# Mutating an antibody Fv against a NfeD-like C-terminal domain

Target, a NfeD-like C-terminal domain-containing protein from Clostridiaceae: MPLKKFFKKLVLSMEETKDNGYVAAKPGLKDLTGKTGVAKTTLRPAGTAIIDGEPVDVVTLGEFLEAGTAIVVTSVEGMRVIVKEQ

Starting Fv: VH: QVQLVESGGGVVRPGRSLRLSCAASGFTLGSYEMNWVRQAPGKGLEWVAYISPFIGVKYYRDSVKGRFTISRDDSKNTLYLQMNSLRTEDTAVYYCARDELIEITDYFYEPIMAVWGLGTTVTVSS VL: DIVMTQSPLSLSVTPGEPASISCRSSQSLLGSRGYNYLDWYLQKPGHSPQLLIYLASNRASGVPDRFSGSGSGTEYTLKISRVEAEDVGVYYCMQNLQYPLTFGQGTKLEIK

The two are predicted to dock like this:
């Protein structure tokens, strides 16, 4: 899997922040509002985007965005990094 | 060595509940997009539900929304489908399916349902 | 919901002869970047579905090259250049553009 490297990196980041009964988003996600990136996977509505060179799990507010679409982070709500087409 | 094995099917009367399990081995289930797909006896395939990696964004087909809940337990590497208020129309073999991220071009990826479990049978009859 | 319509629903083929299965969608599956979000599955008797073709024309890993997919927009075709006994089963197209994901009715392929 060509994306396997990014996927493995993301899994390891989550395991570093895990505790009992709790899986937390990677630290620093709240700083992502307004940043731009690209959909690494198709989002319908969830998937992965590359933002500042890092894979980030993202979700739209319901729209379908093809892989390769330019995106912008509109908000971070709890653990959700919400994006839209730029 | 990637494998999905469903369990928890059975025969129940309408209005009752069942919980289906899908045990994953060979991969970390919570890192993948997961689906439930069903097939009524002698009928075609019908997508039922989806859950995203990590935070678990969920989608359902309209006919099960409010009655079915997809979930996972990362400590058990197991996907679940809680089925409440069962109806005869829910009678089917239920498969769990894992999306594979397949590279399409220029390092972009498409999630495709490529890994399927063995299925578990649910019969809802009076 | 996107309605997927297959034809024929049943197909009897002499071994070694070609087979062709059509799939029509109620709306275009063509994305703005030129991808067609249409996948094909085979369900052999007594087995789980298996992926054959993704994005209209790409063979999944391990799928023989006698299988090919084509089409765009609302019309898609799966072809088997020379049908073999192991190809028996039900073929499904599925749109992978939007939820709910939806399948065609299936095409049962039999050897004659």
């Amino acid at each position: 899997m060509p994306l396997k490297k990014f996927f493995k990196k993301l899994v390891l980041s989550m395991e570093e922040t895990k505790d009992n009964g709790y899986v937390a988003a990677k630290p620093g996600l709240k700083d992502l509002t307004g940043k731009t990136g690209v959909a690494k996977t198709t989002l319908r509505p969830a998937g992965t985007a590359i933002i500042d060179g890092e894979p980030v799990d993202v979700v739209t507010l319901g729209e379908f965005l093809e892989a390769g679409t330019a995106i912008v982070v509109t908000s971070v709500e709890g653990m959700r990094v919400i994006v839209k087409e730029q | 060595q990637v494998q999905l094995v469903e369990s928890g099917g059975g025969v129940v009367r309408p209005g009752r509940s069942l919980r289906l399990s899908c045990a994953a081995s060979g991969f970390t289930l919570g890192s993948y997009e997961m689906n439930w797909v069903r097939q009524a006896p002698g009928k075609g395939l019908e997508w039922v539900a989806y859950i995203s990696p990590f935070i678990g964004v969920k989608y359902y087909r309209d006919s099960v929304k409010g009655r079915f809940t997809i979930s996972r337990d990362d400590s058990k590497n197991t996907l679940y489908l809680q089925m409440n208020s069962l109806r005869t129309e829910d009678t089917a073999v239920y498969y769990c399916a894992r999306d594979e991220l397949i590279e399409i071009t220029d390092y972009f990826y498409e999630p495709i349902m490529a890994v399927w479990g063995l299925g578990t049978t649910v019969t809802v009859s009076s | 919901d996107i309605v997927m319509t297959q034809s024929p629903l049943s197909l009897s083929v002499t071994p070694g002869e070609p087979a062709s299965i059509s799939c029509r969608s109620s709306q275009s599956l063509l994305g703005s970047r030129g991808y067609n979000y249409l996948d094909w599955y085979l369900q052999k008797p007594g087995h789980s579905p298996q992926l054959l073709i993704y994005l209209a024309s790409n063979r999944a890993s391990g799928v023989p090259d006698r299988f090919s997919g084509s089409g765009s927009g609302t019309e898609y075709t799966l072809k088997i250049s020379r049908v073999e006994a192991e190809d028996v089963g039900v073929y499904y197209c599925m749109q992978n553009l939007q939820y709910p994901l939806t399948f065609g009715q299936g095409t049962k392929l039999e050897i004659k």

Binder residues carry H: (heavy) or L: (light), and target residues have no prefix. Numbering is sequential along each chain.

At the starting site, CDR-H3 lies along K40 to R44, CDR-L1 gathers around E66, and CDR-L3 meets R44 and F64. CDR-H2 covers a patch that includes P45, D57, V59 and M79.

Every structure and effect here comes from computational prediction, with nothing measured at the bench. Each candidate is built on and compared with the incumbent, the best design so far.

## H:Y109W, H:E110H and L:L97Y

Together, H:Y109W, H:E110H and L:L97Y are predicted to weaken binding. In the incumbent, H:Y109 pairs its backbone with those of K40 and T42, H:E110 hydrogen-bonds to T42 and forms a salt bridge with R44, and L:L97 rests against F64. The candidate has no reliable pose, so losing the charge opposite R44 is only one possible cause.

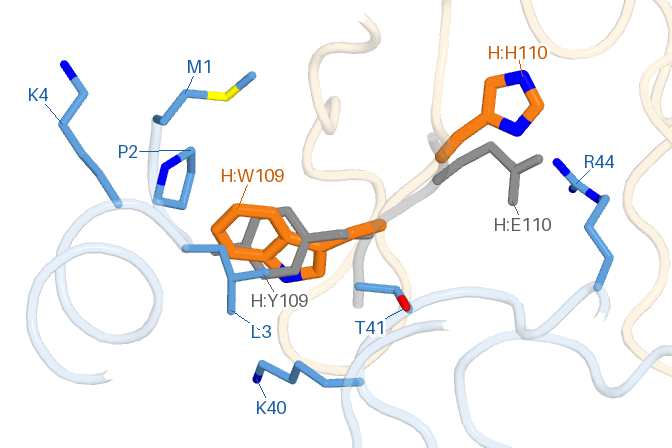
H:Y109W and H:E110H overlaid on the incumbent's pose near K40, T41 and R44, with old side chains gray, new ones orange and target residues blue. These views use one predicted model apiece and draw its polar contacts as dashes; some don't hold up in repeat predictions, and the text doesn't count them.

## H:S31W, H:Y109F and L:R33Y

Predicted affinity is lower with H:S31W, H:Y109F and L:R33Y. H:S31 has no stable contact to lose, but L:R33 hydrogen-bonds to the backbone of A67 and G68, which tyrosine may not reproduce. H:109 also loses its hydroxyl. The new complex is too uncertain to separate these effects.

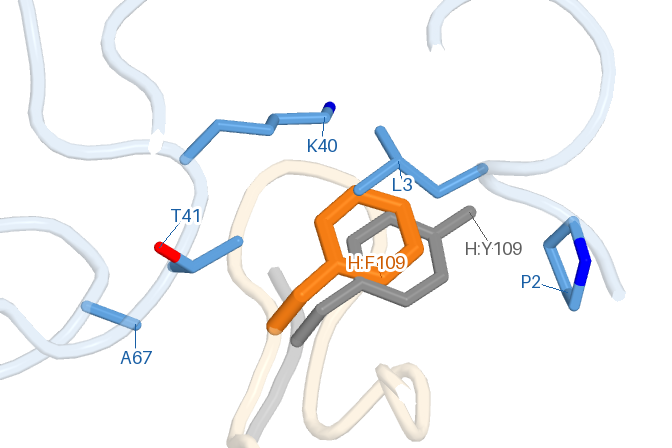
H:Y109F superimposed on the incumbent's pose, beside K40, T41 and A67.

## H:Y109V

H:Y109V alone makes computed binding go down. Besides its backbone pairing, the tyrosine lies against K40, while the valine variant cannot be placed with confidence. Valine offers the same backbone groups, so the side chain appears to matter too.

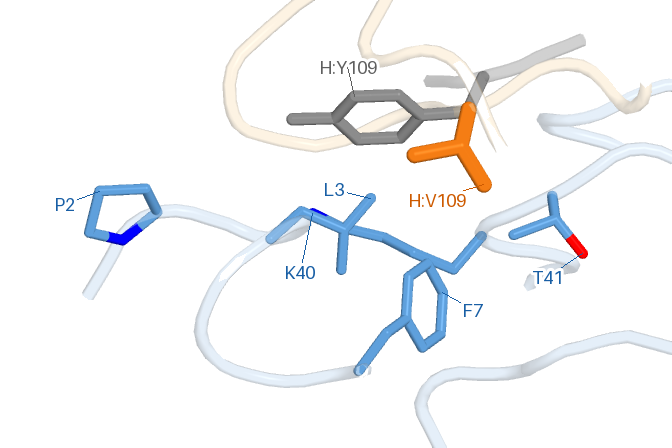
H:Y109V with target residues F7, K40 and T41.

## H:Y59K, H:E110Y and L:L97Q

Predicted binding is reduced by H:Y59K, H:E110Y and L:L97Q. They remove the ring against P45, the acid facing R44 and the hydrophobic partner of F64. Any of these losses could matter, and no dependable pose emerges to distinguish them.

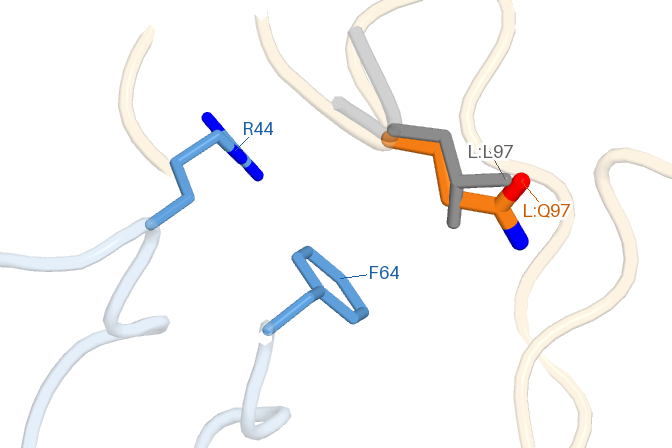
L:L97Q laid over the incumbent's pose, near R44 and F64.

## H:Y109W

On its own, H:Y109W is predicted to weaken binding. The arrangement along K40 and T42 gives way to an uncertain placement. Since both a larger aromatic and the smaller valine fall short, the position may need tyrosine's particular shape.

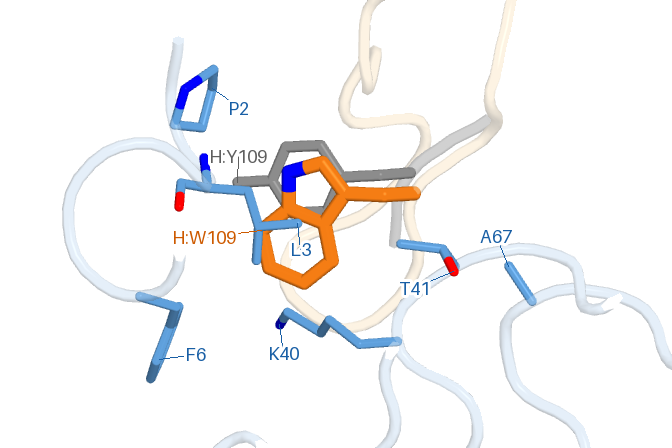
H:Y109W overlaid on the incumbent's pose, with F6, K40, T41 and A67.

## H:I102L

H:I102L leaves predicted binding essentially unchanged. Neither isomer holds a steady target contact. Elsewhere, H:I55 trades M79 for V59, H:V57 trades V59 for P45, and H:Y109 gains F7 while losing its backbone bond to T42. These shifts may offset each other, and the incumbent stays.

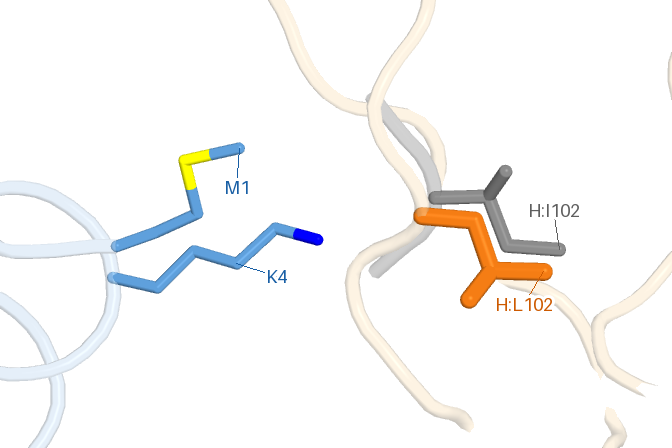
H:I102L with target residues M1 and K4.

## H:F108W, H:Y109W and L:G31Y

Computed binding goes down with H:F108W, H:Y109W and L:G31Y. In the incumbent, H:F108 nestles among V38, K40, A67 and G68, and L:G31 only grazes E66. Every mutation adds bulk, and the resulting pose is unresolved. H:Y109W is already unfavorable alone, so little can be inferred about its companions.

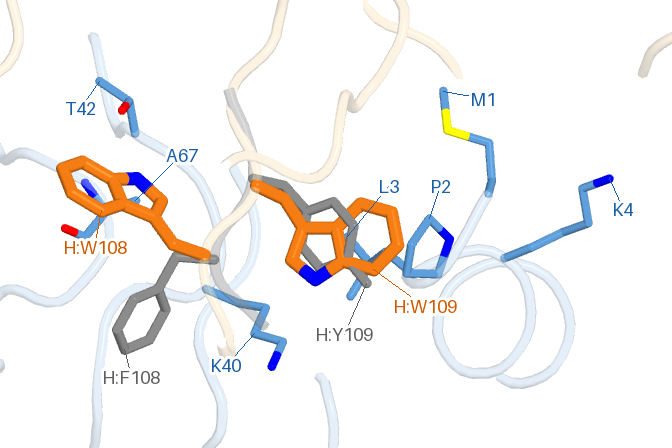
H:Y109W and H:F108W placed on the incumbent's pose, near K40, T42 and A67.

## H:F54I, H:P111W and L:L97W

Combining H:F54I, H:P111W and L:L97W lowers predicted affinity. H:F54 originally touches M14 and D57, H:P111 skims T42 and R44, and L:L97 meets F64. The tryptophans might crowd the region around R44 and F64, but there is no trustworthy structure to check.

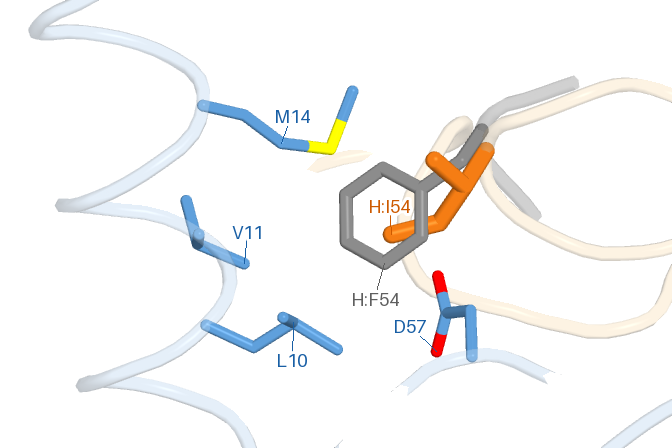
H:F54I superimposed on the incumbent's pose, with L10, V11, M14 and D57.

## H:Y59F

With H:Y59F, predicted affinity is about the same. Phenylalanine keeps the ring against P45, although H:V57 loses touch with V59. The hydroxyl seems dispensable, but the mutation is not carried forward.

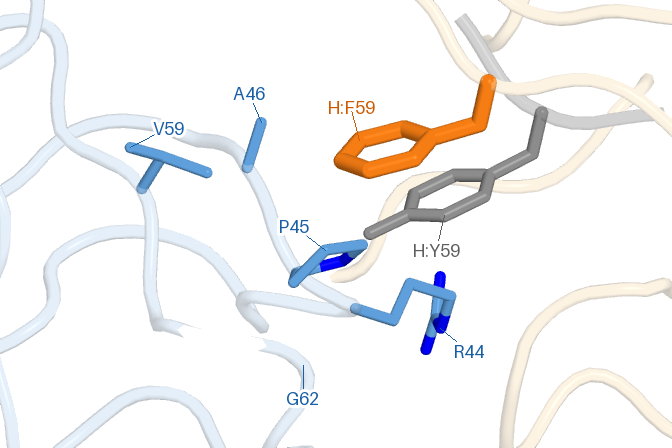
H:Y59F beside R44, P45, A46 and V59.

## H:P111D

H:P111D reduces predicted binding. Proline makes only glancing contact with T42 and R44, and although aspartate could in principle pair with the arginine, no convincing pose results. Proline restricts backbone rotation, so its value may lie in shaping CDR-H3.

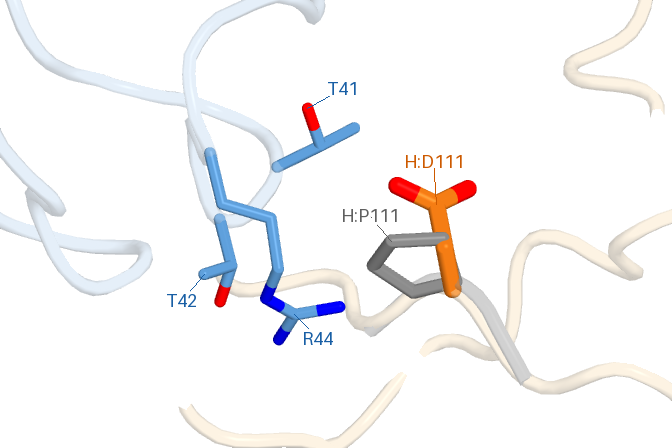
H:P111D laid over the incumbent's pose, near T41, T42 and R44.

## H:E100L, H:Y109D and L:Y37W

The set H:E100L, H:Y109D and L:Y37W is predicted to weaken binding. H:E100 has no consistent target partner, whereas H:Y109 lies along K40, and L:Y37 touches F64 and hydrogen-bonds to E66. Replacing the tyrosines is a plausible cause, though the new contacts cannot be read reliably.

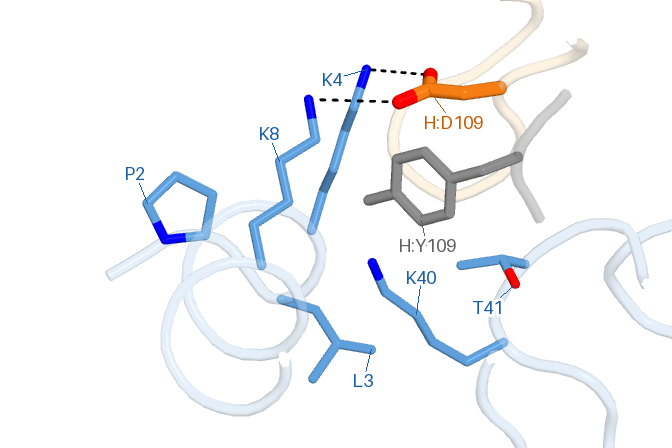
H:Y109D with target residues K4, K8, K40 and T41.

## H:S52F, L:G31Y and L:Y37I

Predicted affinity falls with H:S52F, L:G31Y and L:Y37I. Rings replace small residues that just brush A46 and E66, and L:37 loses the hydroxyl that bonds to E66. Crowding or the missing bond could be responsible, but the binding geometry is uncertain. The starting Fv remains the incumbent.

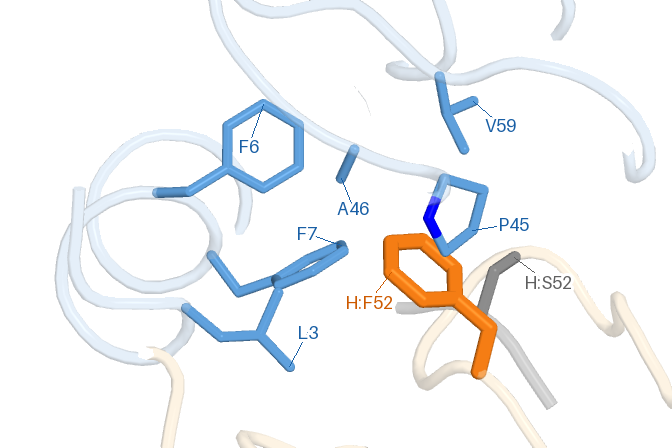
H:S52F with F7, P45, A46 and V59.

## H:F54R

H:F54R is predicted to strengthen binding greatly. Phenylalanine sits against M14 and D57, whereas arginine contacts V11 and D57 and forms a salt bridge with the latter. The likely reason for the gain is that a target carboxylate now faces a complementary charge instead of a nonpolar ring. This candidate becomes the incumbent.

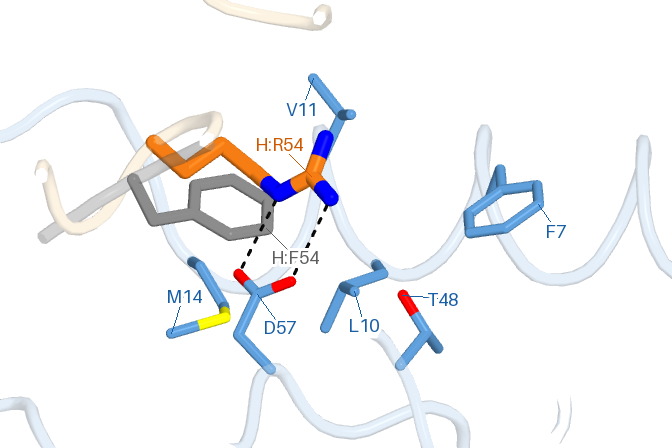
H:F54R among V11, M14, T48 and D57.

## H:R54Y

Computed binding drops sharply with H:R54Y. Tyrosine leans on M79, giving up the V11 contact and the D57 salt bridge, and L:N96 loses a hydrogen bond to R44. A hydroxyl on a ring appears to be no substitute for positive charge here. H:R54 stays.

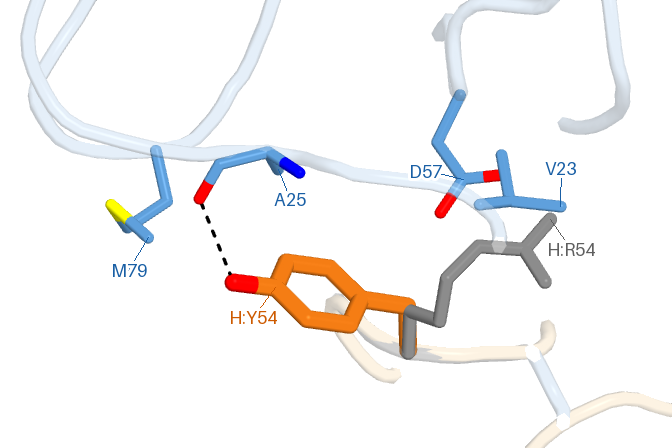
H:R54Y near V23, A25, D57 and M79, with the old binder overlaid on the new pose.

## L:Y37I

Predicted affinity is much lower with L:Y37I alone. Tyrosine lies against F64 and E66 and hydrogen-bonds to the glutamate, while the isoleucine variant finds no well-defined pose. Isoleucine lacks both the ring and the hydroxyl, and either loss could explain the drop.

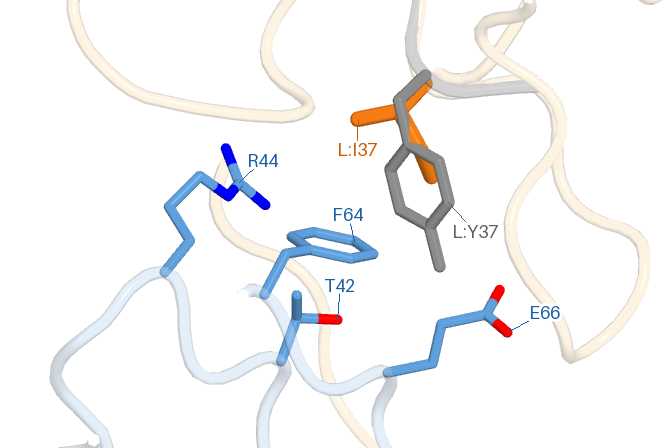
L:Y37I placed on the incumbent's pose, with T42, R44, F64 and E66.

## L:R33K, L:L97I and L:Q98H

Predicted binding is improved by L:R33K, L:L97I and L:Q98H. L:K33 keeps the backbone hydrogen bond to E66 and the packing with E66 and G68, but drops arginine's bonds to the A67 and G68 backbone. L:I97 still meets F64, neither residue at L:98 has a steady contact, and H:V57 loses V59. These contacts do not explain the gain, and no mutation can be singled out. All three join H:R54 in the incumbent.

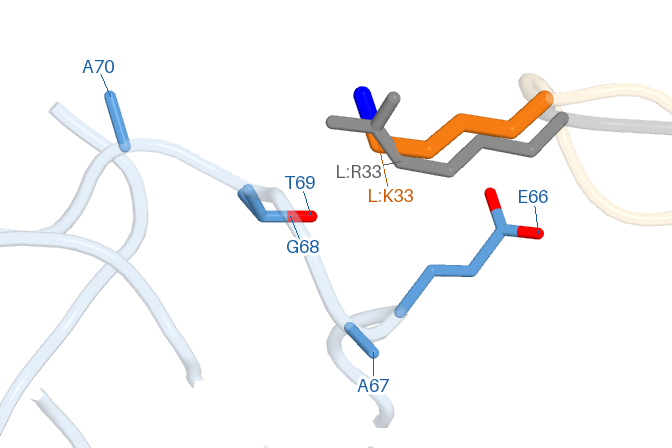
L:R33K beside E66, A67, G68 and T69.

## H:F108Y, L:S32K and L:Y99L

Computed binding goes up with H:F108Y, L:S32K and L:Y99L. H:Y108 keeps the contacts with V38, K40, A67 and G68. L:K32 retains its backbone bond to E66 and exchanges serine's side-chain bond to that residue for a salt bridge with E85. L:L99 touches P45, where tyrosine touched both R44 and P45.

R44 also changes partners, gaining a salt bridge with H:D99 while losing the one with H:E110 and its bond to the L:N96 backbone. The new charge pairs may contribute, but no mutation is tested alone. All three are carried forward.

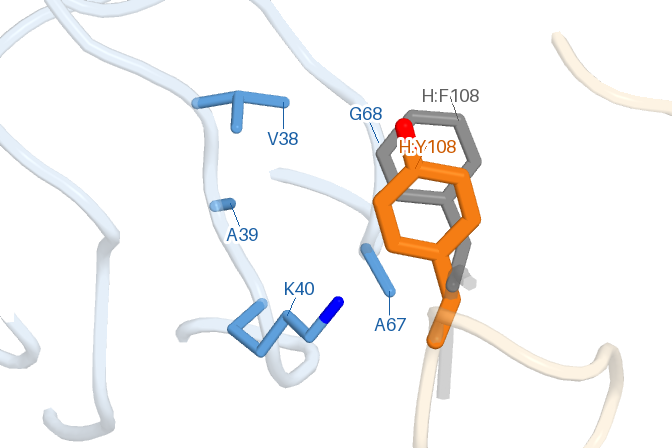
H:F108Y among V38, K40, A67 and G68.

## The resulting design

The best design carries H:F54R, H:F108Y, L:S32K, L:R33K, L:L97I, L:Q98H and L:Y99L. Its predicted affinity is far higher than that of the starting Fv, and its interface is modelled with confidence.

Final Fv: VH: QVQLVESGGGVVRPGRSLRLSCAASGFTLGSYEMNWVRQAPGKGLEWVAYISPRIGVKYYRDSVKGRFTISRDDSKNTLYLQMNSLRTEDTAVYYCARDELIEITDYYYEPIMAVWGLGTTVTVSS VL: DIVMTQSPLSLSVTPGEPASISCRSSQSLLGKKGYNYLDWYLQKPGHSPQLLIYLASNRASGVPDRFSGSGSGTEYTLKISRVEAEDVGVYYCMQNIHLPLTFGQGTKLEIK

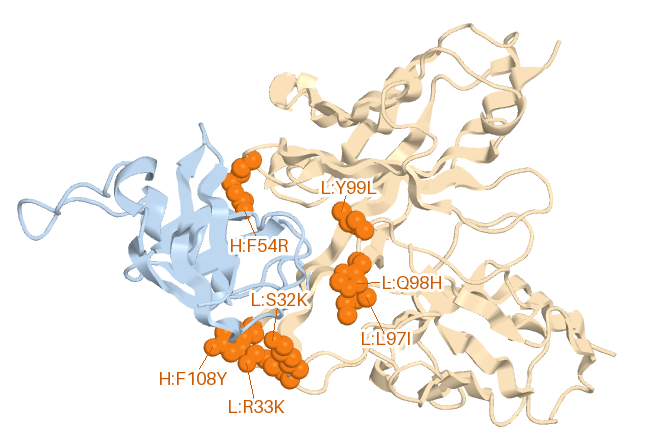
The whole final complex, with the target pale blue, the binder pale orange and side chains that differ from the start as orange spheres.

## What this target wants from a binder

The predictions most clearly favor a positive charge opposite D57, supplied by arginine at H:54, where phenylalanine and tyrosine fare much worse.

Along K40 to R44, they favor a CDR-H3 that pairs backbone to backbone with the target, with tyrosine at H:109 and proline at H:111. Phenylalanine or tyrosine fits at H:108, and in the final model the acids H:D99 and H:E110 engage R44 and T42, respectively.

Around F64 and E66, they favor tyrosine at L:37, with an aliphatic residue at L:97. Lysines at L:32 and L:33 and leucine at L:99 fit well, though their support comes only from combined mutations. Either tyrosine or phenylalanine at H:59 can cover P45.

The predictions argue against valine or tryptophan at H:109, aspartate at H:111 and isoleucine at L:37. Large rings at the lightly contacting H:52, H:111 and L:31, and replacements of H:E110, also deserve caution, although they appear only in combinations.